# Side-chain changes in a minibinder for an HNH endonuclease

The target, an HNH endonuclease from Enterobacterales: MSRKCMFCGGEAELLCDGVICYIGERDDKGLLSKFSSAYTCDAPMCVNCSTFHGNIHWHKGSRGGFDSVDYCPICEHQEAWFGRNYIFHEVEQVKIYRQAHYAKFRSKKGNHLIALNGGGQISLDI

The starting 84-residue binder: GNSLKEQGLYVFIHEGERLVIHKRGNLYNYLPMDLTEEEVERIIEEYRKKGIPVEYIEFEDMTDEQRLRFYELKFLQERRLERR

The two are predicted to dock like this:
């Protein structure tokens, strides 16, 4: 099955690279002190809905290259350098947060979106 | 602002690892984290010759946002390496 763009319904060619939250800990001053994992948005999107944000260069032995960093409309409007700073302790919280993250788009674009499960809410403390 | 001078090279330093970012407006180019010190120094010198500001930021001096960004980019680079 071809994947559809979450934002316009066309053919999805990209997944959003925006990091939306972390599994980790903050120190007594509220600064990130431990990091175990990050979670990307992964919203499927067409090229027209995406925004190019730069490249990540990589090496593996003598081989090298780069890949684009592409953001969806939700993640594009984050302060990208200042990112989302939501830190969770458990993966289950991330799953609920990702659904809430996608729900932000319904106030701005198209209705072919993933339905938000009504089990929980995440307070966005930005 | 209509300045085309919104460029910077940022060198984040944590436990011997260096994350080098060339920012140009809203575009970010993240250099490989396994560059040698000589390679990084050469890149920094080339950027200074172009008049692009270079800023060194130690982990202790990073804001919360900078620390999050440091780990985000490390994570994304590691994911890209796993694909290769």
């Amino acid at each position: 099955m071809s994947r559809k763009c979450m934002f316009c319904g066309g053919e999805a060619e990209l997944l959003c690279d925006g990091v939306i939250c972390y599994i980790g800990e903050r120190d007594d001053k509220g600064l990130l002190s431990k990091f175990s994992s990050a979670y990307t948005c992964d919203a499927p999107m067409c090229v027209n809905c995406s925004t190019f944000h730069g490249n990540i260069h990589w090496h593996k032995g003598s081989r090298g290259g780069f890949d684009s960093v592409d953001y969806c409309p939700i993640c594009e409007h984050q302060e990208a350098w200042f990112g989302r700073n939501y830190i969770f302790h458990e993966v289950e919280q991330v799953k609920i947060y990702r659904q809430a993250h996608y729900a932000k788009f319904r106030s701005k674009k198209g209705n072919h979106l993933i339905a938000l499960n009504g089990g929980g809410q995440i307070s966005l403390d930005i | 602002g209509n300045s085309l001078k919104e460029q910077g090279l940022y060198v984040f330093i944590h436990e011997g690892e260096r994350l080098v970012i060339h920012k140009r407006g809203n575009l970010y180019n993240y250099l490989p984290m396994d560059l040698t010190e000589e390679e990084v120094e050469r890149i920094i010198e080339e950027y200074r010759k172009k008049g692009i500001p270079v800023e060194y930021i130690e982990f202790e001096d990073m804001t919360d946002e900078q620390r999050l960004r440091f780990y985000e980019l490390k994570f994304l680079q590691e994911r890209r390496l796993e694909r290769r």

The site has two parts. The binder's third strand pairs with the target strand running from His53 to His57. Its second helix lies across target Val19, Leu31, Leu32, Phe35, Ile56 and Trp58, and reaches the acidic target residues Asp17 and Asp67.

All structures and outcomes here are computational predictions, judged at the interface, rather than measurements. Each step alters the best design so far, called the incumbent.

## Step 1: E72I

The E72I variant is predicted to be a far stronger binder than the starting design. On the helix, Glu72 touches only target Val19, whereas isoleucine also reaches target Phe35 and Trp81. A branched hydrocarbon probably suits this nonpolar patch better than a carboxylate, which is costly to strip of water. The change is kept.

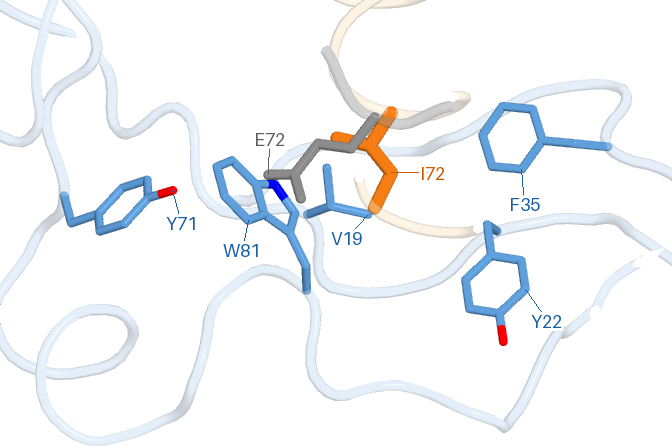
E72I, with the old side chain gray, the new one orange, and target residues including Val19, Phe35 and Trp81 blue. Here and below, any dashes link polar atoms that lie close in one sampled model; a bond that most other predictions lack is treated as absent in the text.

## Step 2: P32N+D64Y

The modelled affinity of P32N+D64Y is far lower than the incumbent's. Loop residue Pro32 rests against target His57, Trp58 and His59, while helix residue Asp64 forms a salt bridge with target Arg26. The variant cannot be placed reliably, so its contacts offer no explanation. Both changes are dropped.

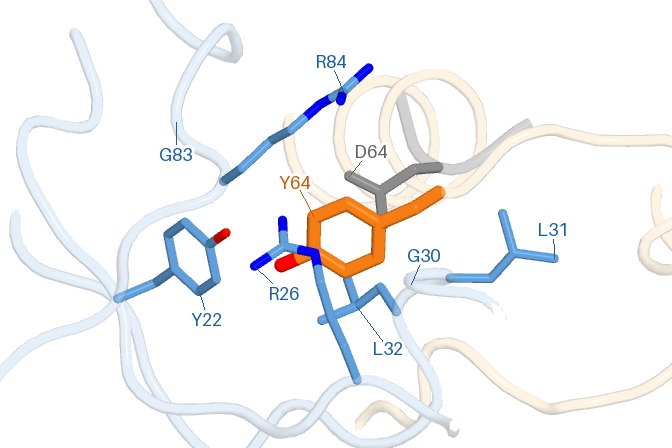
D64Y, superimposed on the incumbent's pose, near target Arg26, Leu31 and Leu32.

## Step 3: L73V+R84Q

L73V+R84Q brings a large predicted affinity gain. Helix residue Leu73 has no consistent partner, but valine meets target Ile56 and Trp81. At the binder's tip, Gln84 stays against target Trp58 while giving up arginine's salt bridge to target Asp67. The added nonpolar packing may outweigh that loss, although neither change is tested alone. Both are carried forward.

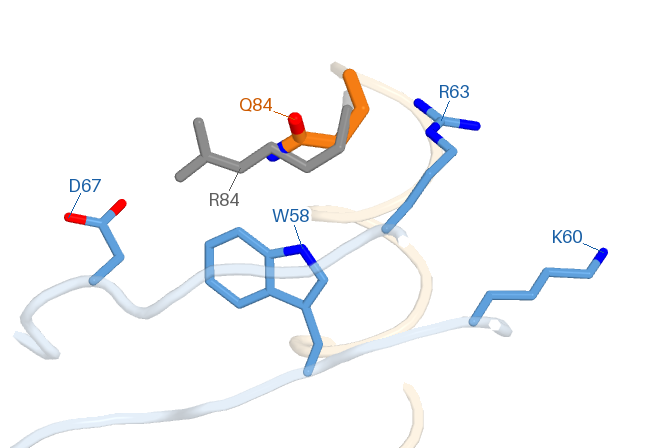
R84Q beside target Trp58, Lys60, Arg63 and Asp67.

## Step 4: V73Y+R79Y+Q84M

For V73Y+R79Y+Q84M, the model reports severely impaired binding. Tyr73 retains target Ile56 but loses target Trp81. Further along the helix, Tyr79 forfeits arginine's hydrogen bond to target Thr40 and salt bridge to target Asp42. Met84 still touches target Trp58, making the first two changes the likelier causes. The incumbent stays.

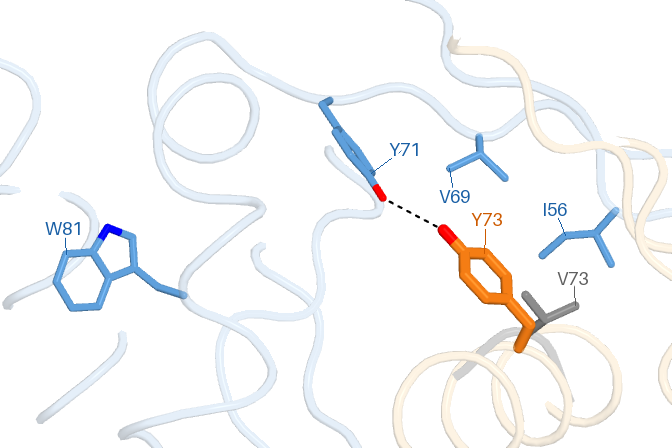
V73Y among target Ile56, Val69, Tyr71 and Trp81.

## Step 5: Y30T+D64Y

Checked in silico, Y30T+D64Y looks like a major downgrade. Strand residue Tyr30 hydrogen-bonds to target His53 and lies against target His53, Ile56 and Trp81. Threonine preserves backbone bonding but, of those three, reaches only Ile56. Tyr64 finds target Asn85 but loses the salt bridges to target Arg26 and Arg84. Either loss could matter, and neither change is kept.

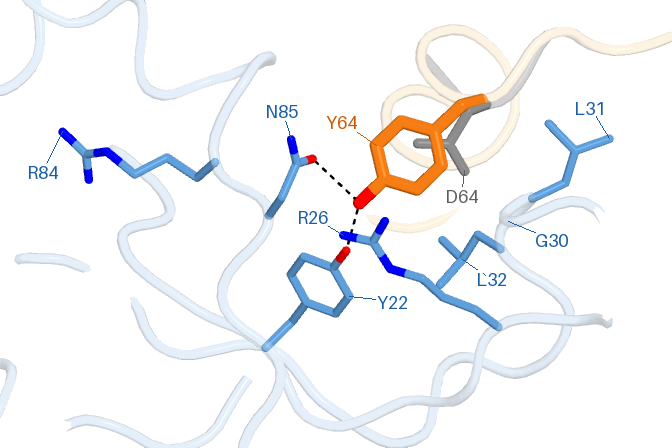
D64Y with target Arg26, Leu31, Leu32, Arg84 and Asn85.

## Step 6: D34E+L81M+Q84E

Relative to the incumbent, D34E+L81M+Q84E is expected to bind about the same. Loop residue Glu34 touches target His59 without aspartate's hydrogen bond. Helix residue Met81 keeps target Trp58 but loses target Lys60, and Glu84 only grazes target Trp58 and Arg63. These positions appear tolerant, and the incumbent stands.

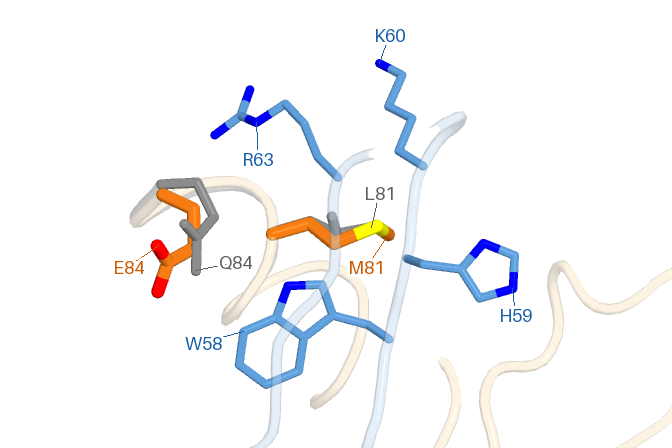
L81M+Q84E near target Trp58, His59, Lys60 and Arg63.

## Step 7: Y28N+R67I+R83H

The Y28N+R67I+R83H variant is predicted to be a far weaker binder. In the incumbent, Tyr28 pairs with the backbone of target His53 and Asn55, Arg67 hydrogen-bonds to the backbone of target Leu32, and Arg83 has no regular partner. No trustworthy binding arrangement emerges for the variant, so the cause remains open. It is set aside.

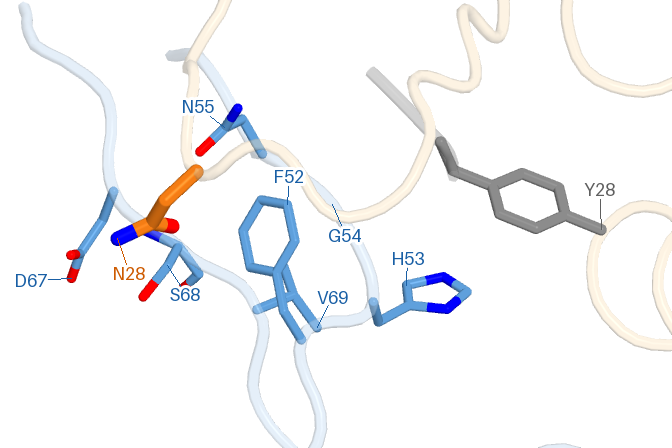
Y28N, superimposed on the incumbent's pose, beside target Phe52, His53, Gly54 and Asn55.

## Step 8: L27N+Y71F+L81K

The modelled affinity of L27N+Y71F+L81K is higher than the incumbent's. Packing partners change little: strand residue Asn27 keeps target Phe52, helix residue Phe71 keeps target Leu32 and Phe35, and Lys81 keeps target Trp58. The backbones of binder residues 81 and 84 gain hydrogen bonds to target Lys60. These bonds may help, as may removing a hydroxyl from nonpolar surroundings. All three changes are adopted.

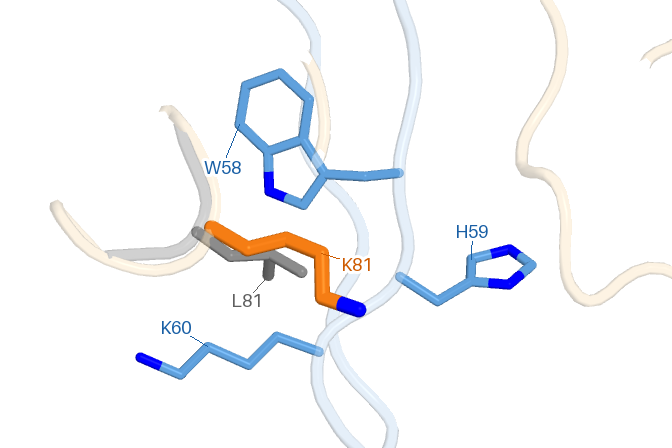
L81K alongside target Trp58, His59 and Lys60.

## Step 9: R67Y+R69F

R67Y+R69F brings a large predicted affinity loss. On the helix, Phe69 keeps target Trp81 and adds target Ile122, Ser123 and Leu124. However, Tyr67 loses arginine's hold on target Leu31 and Leu32, and binder Asp64 loses its salt bridge and hydrogen bond. The new packing apparently cannot compensate for loosening this end of the helix. The pair is discarded.

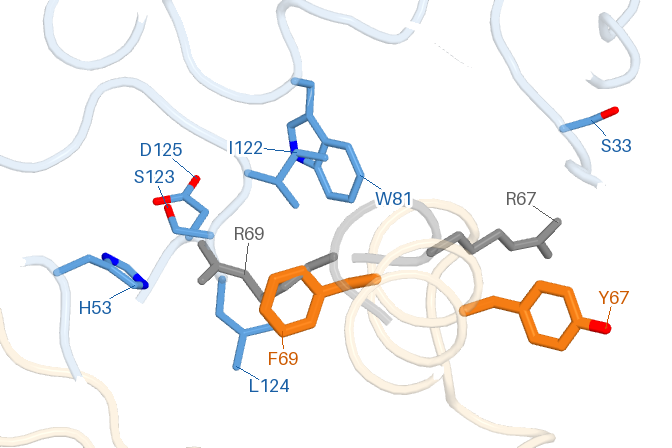
R67Y+R69F with target Ser33, Trp81, Ile122, Ser123 and Leu124.

## Step 10: R80I

For R80I, the model reports essentially unaltered binding. Helix residue Arg80 forms salt bridges with target Asp17 and Asp67 and a hydrogen bond to the backbone of target Ser68. Isoleucine loses these but still lies against target Ile56, Trp58 and Asp67. The charged pairs may barely repay the cost of displacing water. The incumbent keeps arginine.

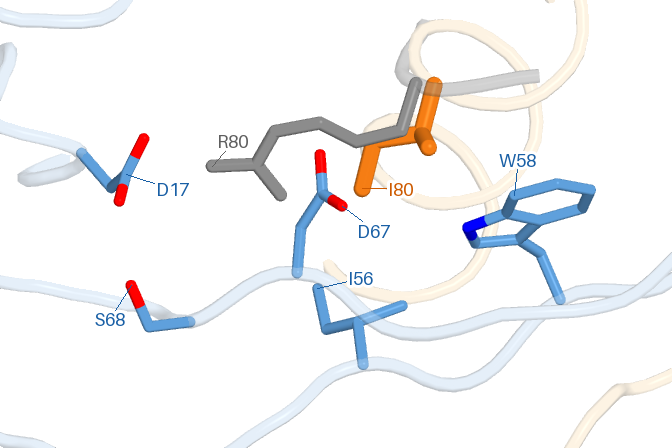
R80I among target Asp17, Ile56, Trp58, Asp67 and Ser68.

## Step 11: Y30S+D64Q+L68W

In silico, Y30S+D64Q+L68W looks like a steep downgrade. Ser30 keeps the backbone bonds but loses tyrosine's packing with target His53 and Ile56. Neutral Gln64 lacks the salt bridge to target Arg26. On the helix, Trp68 trades target Leu32, Phe35 and Trp81 for target Phe82 and Gly83. As in step 5, shrinking residue 30 coincides with neutralizing residue 64, so their effects cannot be separated. Nothing is kept.

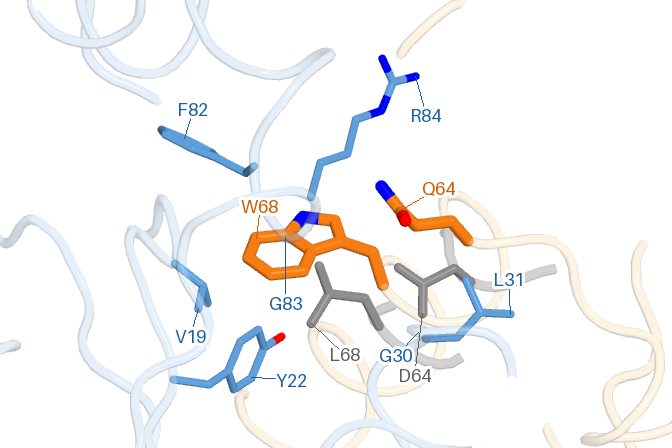
D64Q+L68W near target Tyr22, Leu31, Phe82 and Gly83.

## Step 12: Y10F+N29Y+R79H

Relative to the incumbent, Y10F+N29Y+R79H is expected to bind far worse. Binder residue 10, on the first strand, makes no lasting contact in either form. Tyr29 exchanges a hydrogen bond to target His57 for packing against target Phe52, Gly54 and Asn55, while the neighboring binder tyrosines lose their packing with target His53. His79 lets go of target Thr40. A disturbed strand may contribute, and the incumbent remains.

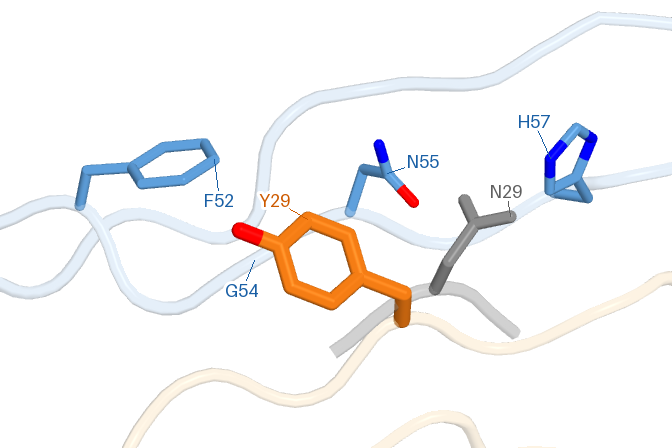
N29Y beside target Phe52, Gly54, Asn55 and His57.

## Step 13: K23W+F59L+R80L

The K23W+F59L+R80L variant is predicted to be a weaker binder. Strand position 23 has no persistent partner before or after, and loop position 59 loses only a glancing contact. Leu80 keeps the same target partners as the tolerated isoleucine, so the missing salt bridges are an insufficient explanation. Side-chain shape or effects within the binder may matter. The variant is not retained.

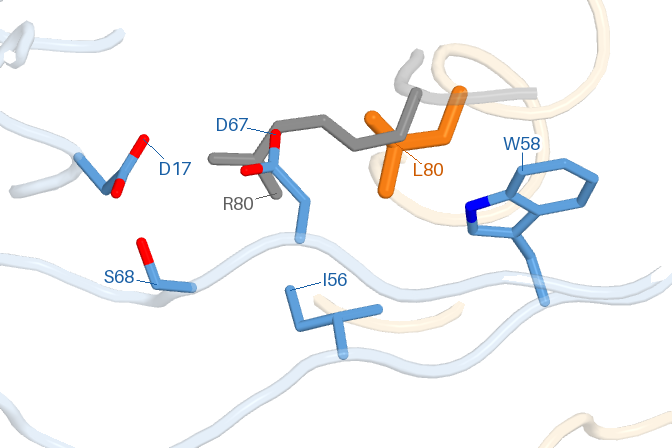
R80L with target Asp17, Ile56, Trp58, Asp67 and Ser68.

## Step 14: E65W+L68F+K81T

The computed affinity of E65W+L68F+K81T is lower than the incumbent's. Trp65 reaches target Glu79 and Phe82 from a helix position that is idle in the incumbent. Phe68 swaps target Phe35 and Trp81 for target Val19 and Phe82, and Thr81 loses target Trp58. Binder Arg69 and Ile72 also leave target Trp81, suggesting that poorer coverage of the target's tryptophans outweighs the additions. The incumbent holds.

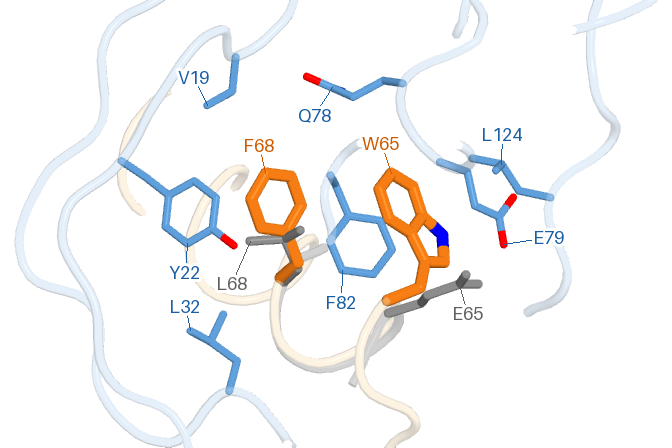
E65W+L68F near target Val19, Tyr22, Leu32, Glu79 and Phe82.

## Step 15: L35N+F59Y+L76E

L35N+F59Y+L76E brings a predicted affinity loss. In the binder's loops, Asn35 and Tyr59 turn faint contacts into hydrogen bonds with target His59 and the target Leu32 backbone, respectively, but binder Asp64 loses its own bond to that backbone. Helix residue Glu76, like leucine, only brushes target Thr40 and Ile56, though a charge beside isoleucine may be unfavorable. None is adopted.

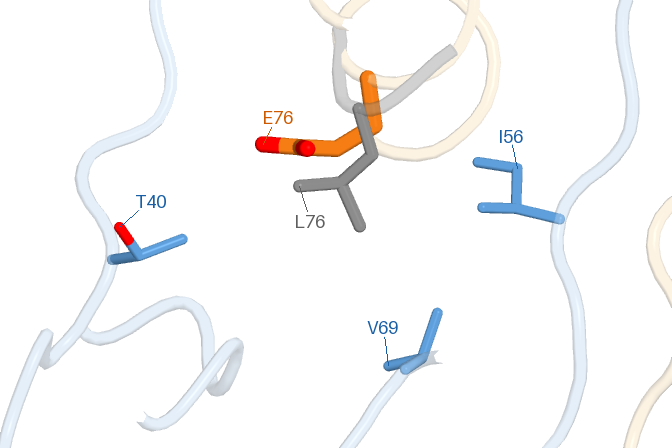
L76E near target Thr40, Ile56 and Val69.

## Step 16: Q66N

For Q66N, the model reports about the same binding. Neither amide engages the target consistently from this helix position, so removing one methylene plausibly matters little. The incumbent keeps glutamine.

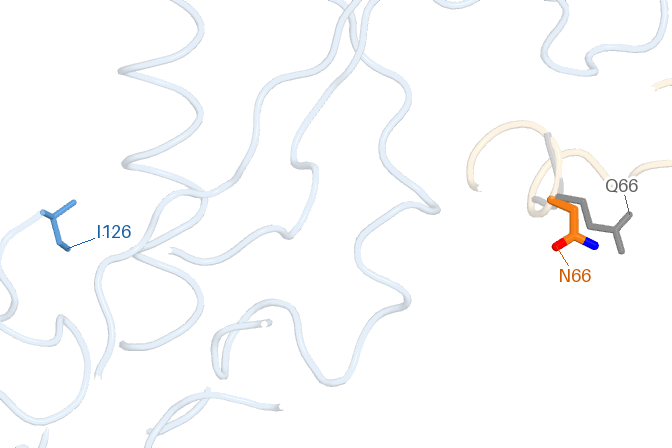
Q66N with target Ile126.

## What the target wants

The best design in the series carries L27N+Y71F+E72I+L73V+L81K+R84Q. It is predicted to bind far better than the start, with a confidently modelled interface.

Its sequence: GNSLKEQGLYVFIHEGERLVIHKRGNNYNYLPMDLTEEEVERIIEEYRKKGIPVEYIEFEDMTDEQRLRFFIVKFLQERRKERQ

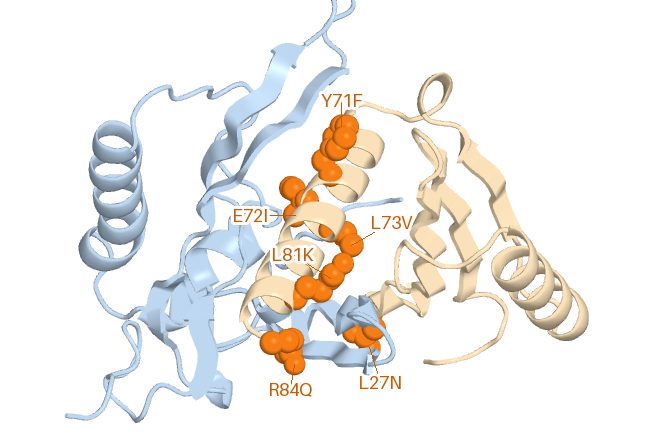
The final complex, with the target pale blue, the binder pale orange and side chains that differ from the start as orange spheres.

The predictions favor a helix that presents hydrophobic side chains to target Val19, Leu32, Phe35 and Trp81. Binder Ile72 has the clearest support, because it is tested alone, and Leu68 and Phe71 complete that face. Val73 arrives in a favorable pair but has no steady contact in the final complex.

They also favor a paired strand with Tyr28 and Tyr30 against target His53, a small polar Asn29 between them, and Pro32 just beyond. At the start of the helix, acidic Asp64 and basic Arg67 appear to anchor the binder to target Arg26, Leu31 and Leu32. These preferences are inferred from combined changes.

Near target Trp58, the predictions allow more freedom: binder position 80 accepts arginine or isoleucine, and position 81 accommodates leucine, methionine or lysine. They argue against glutamate at binder position 72 and, less directly, against small residues at 30, aromatics at 29, 64, 67, 68, 73 or 79, and new peripheral contacts made at the expense of established ones.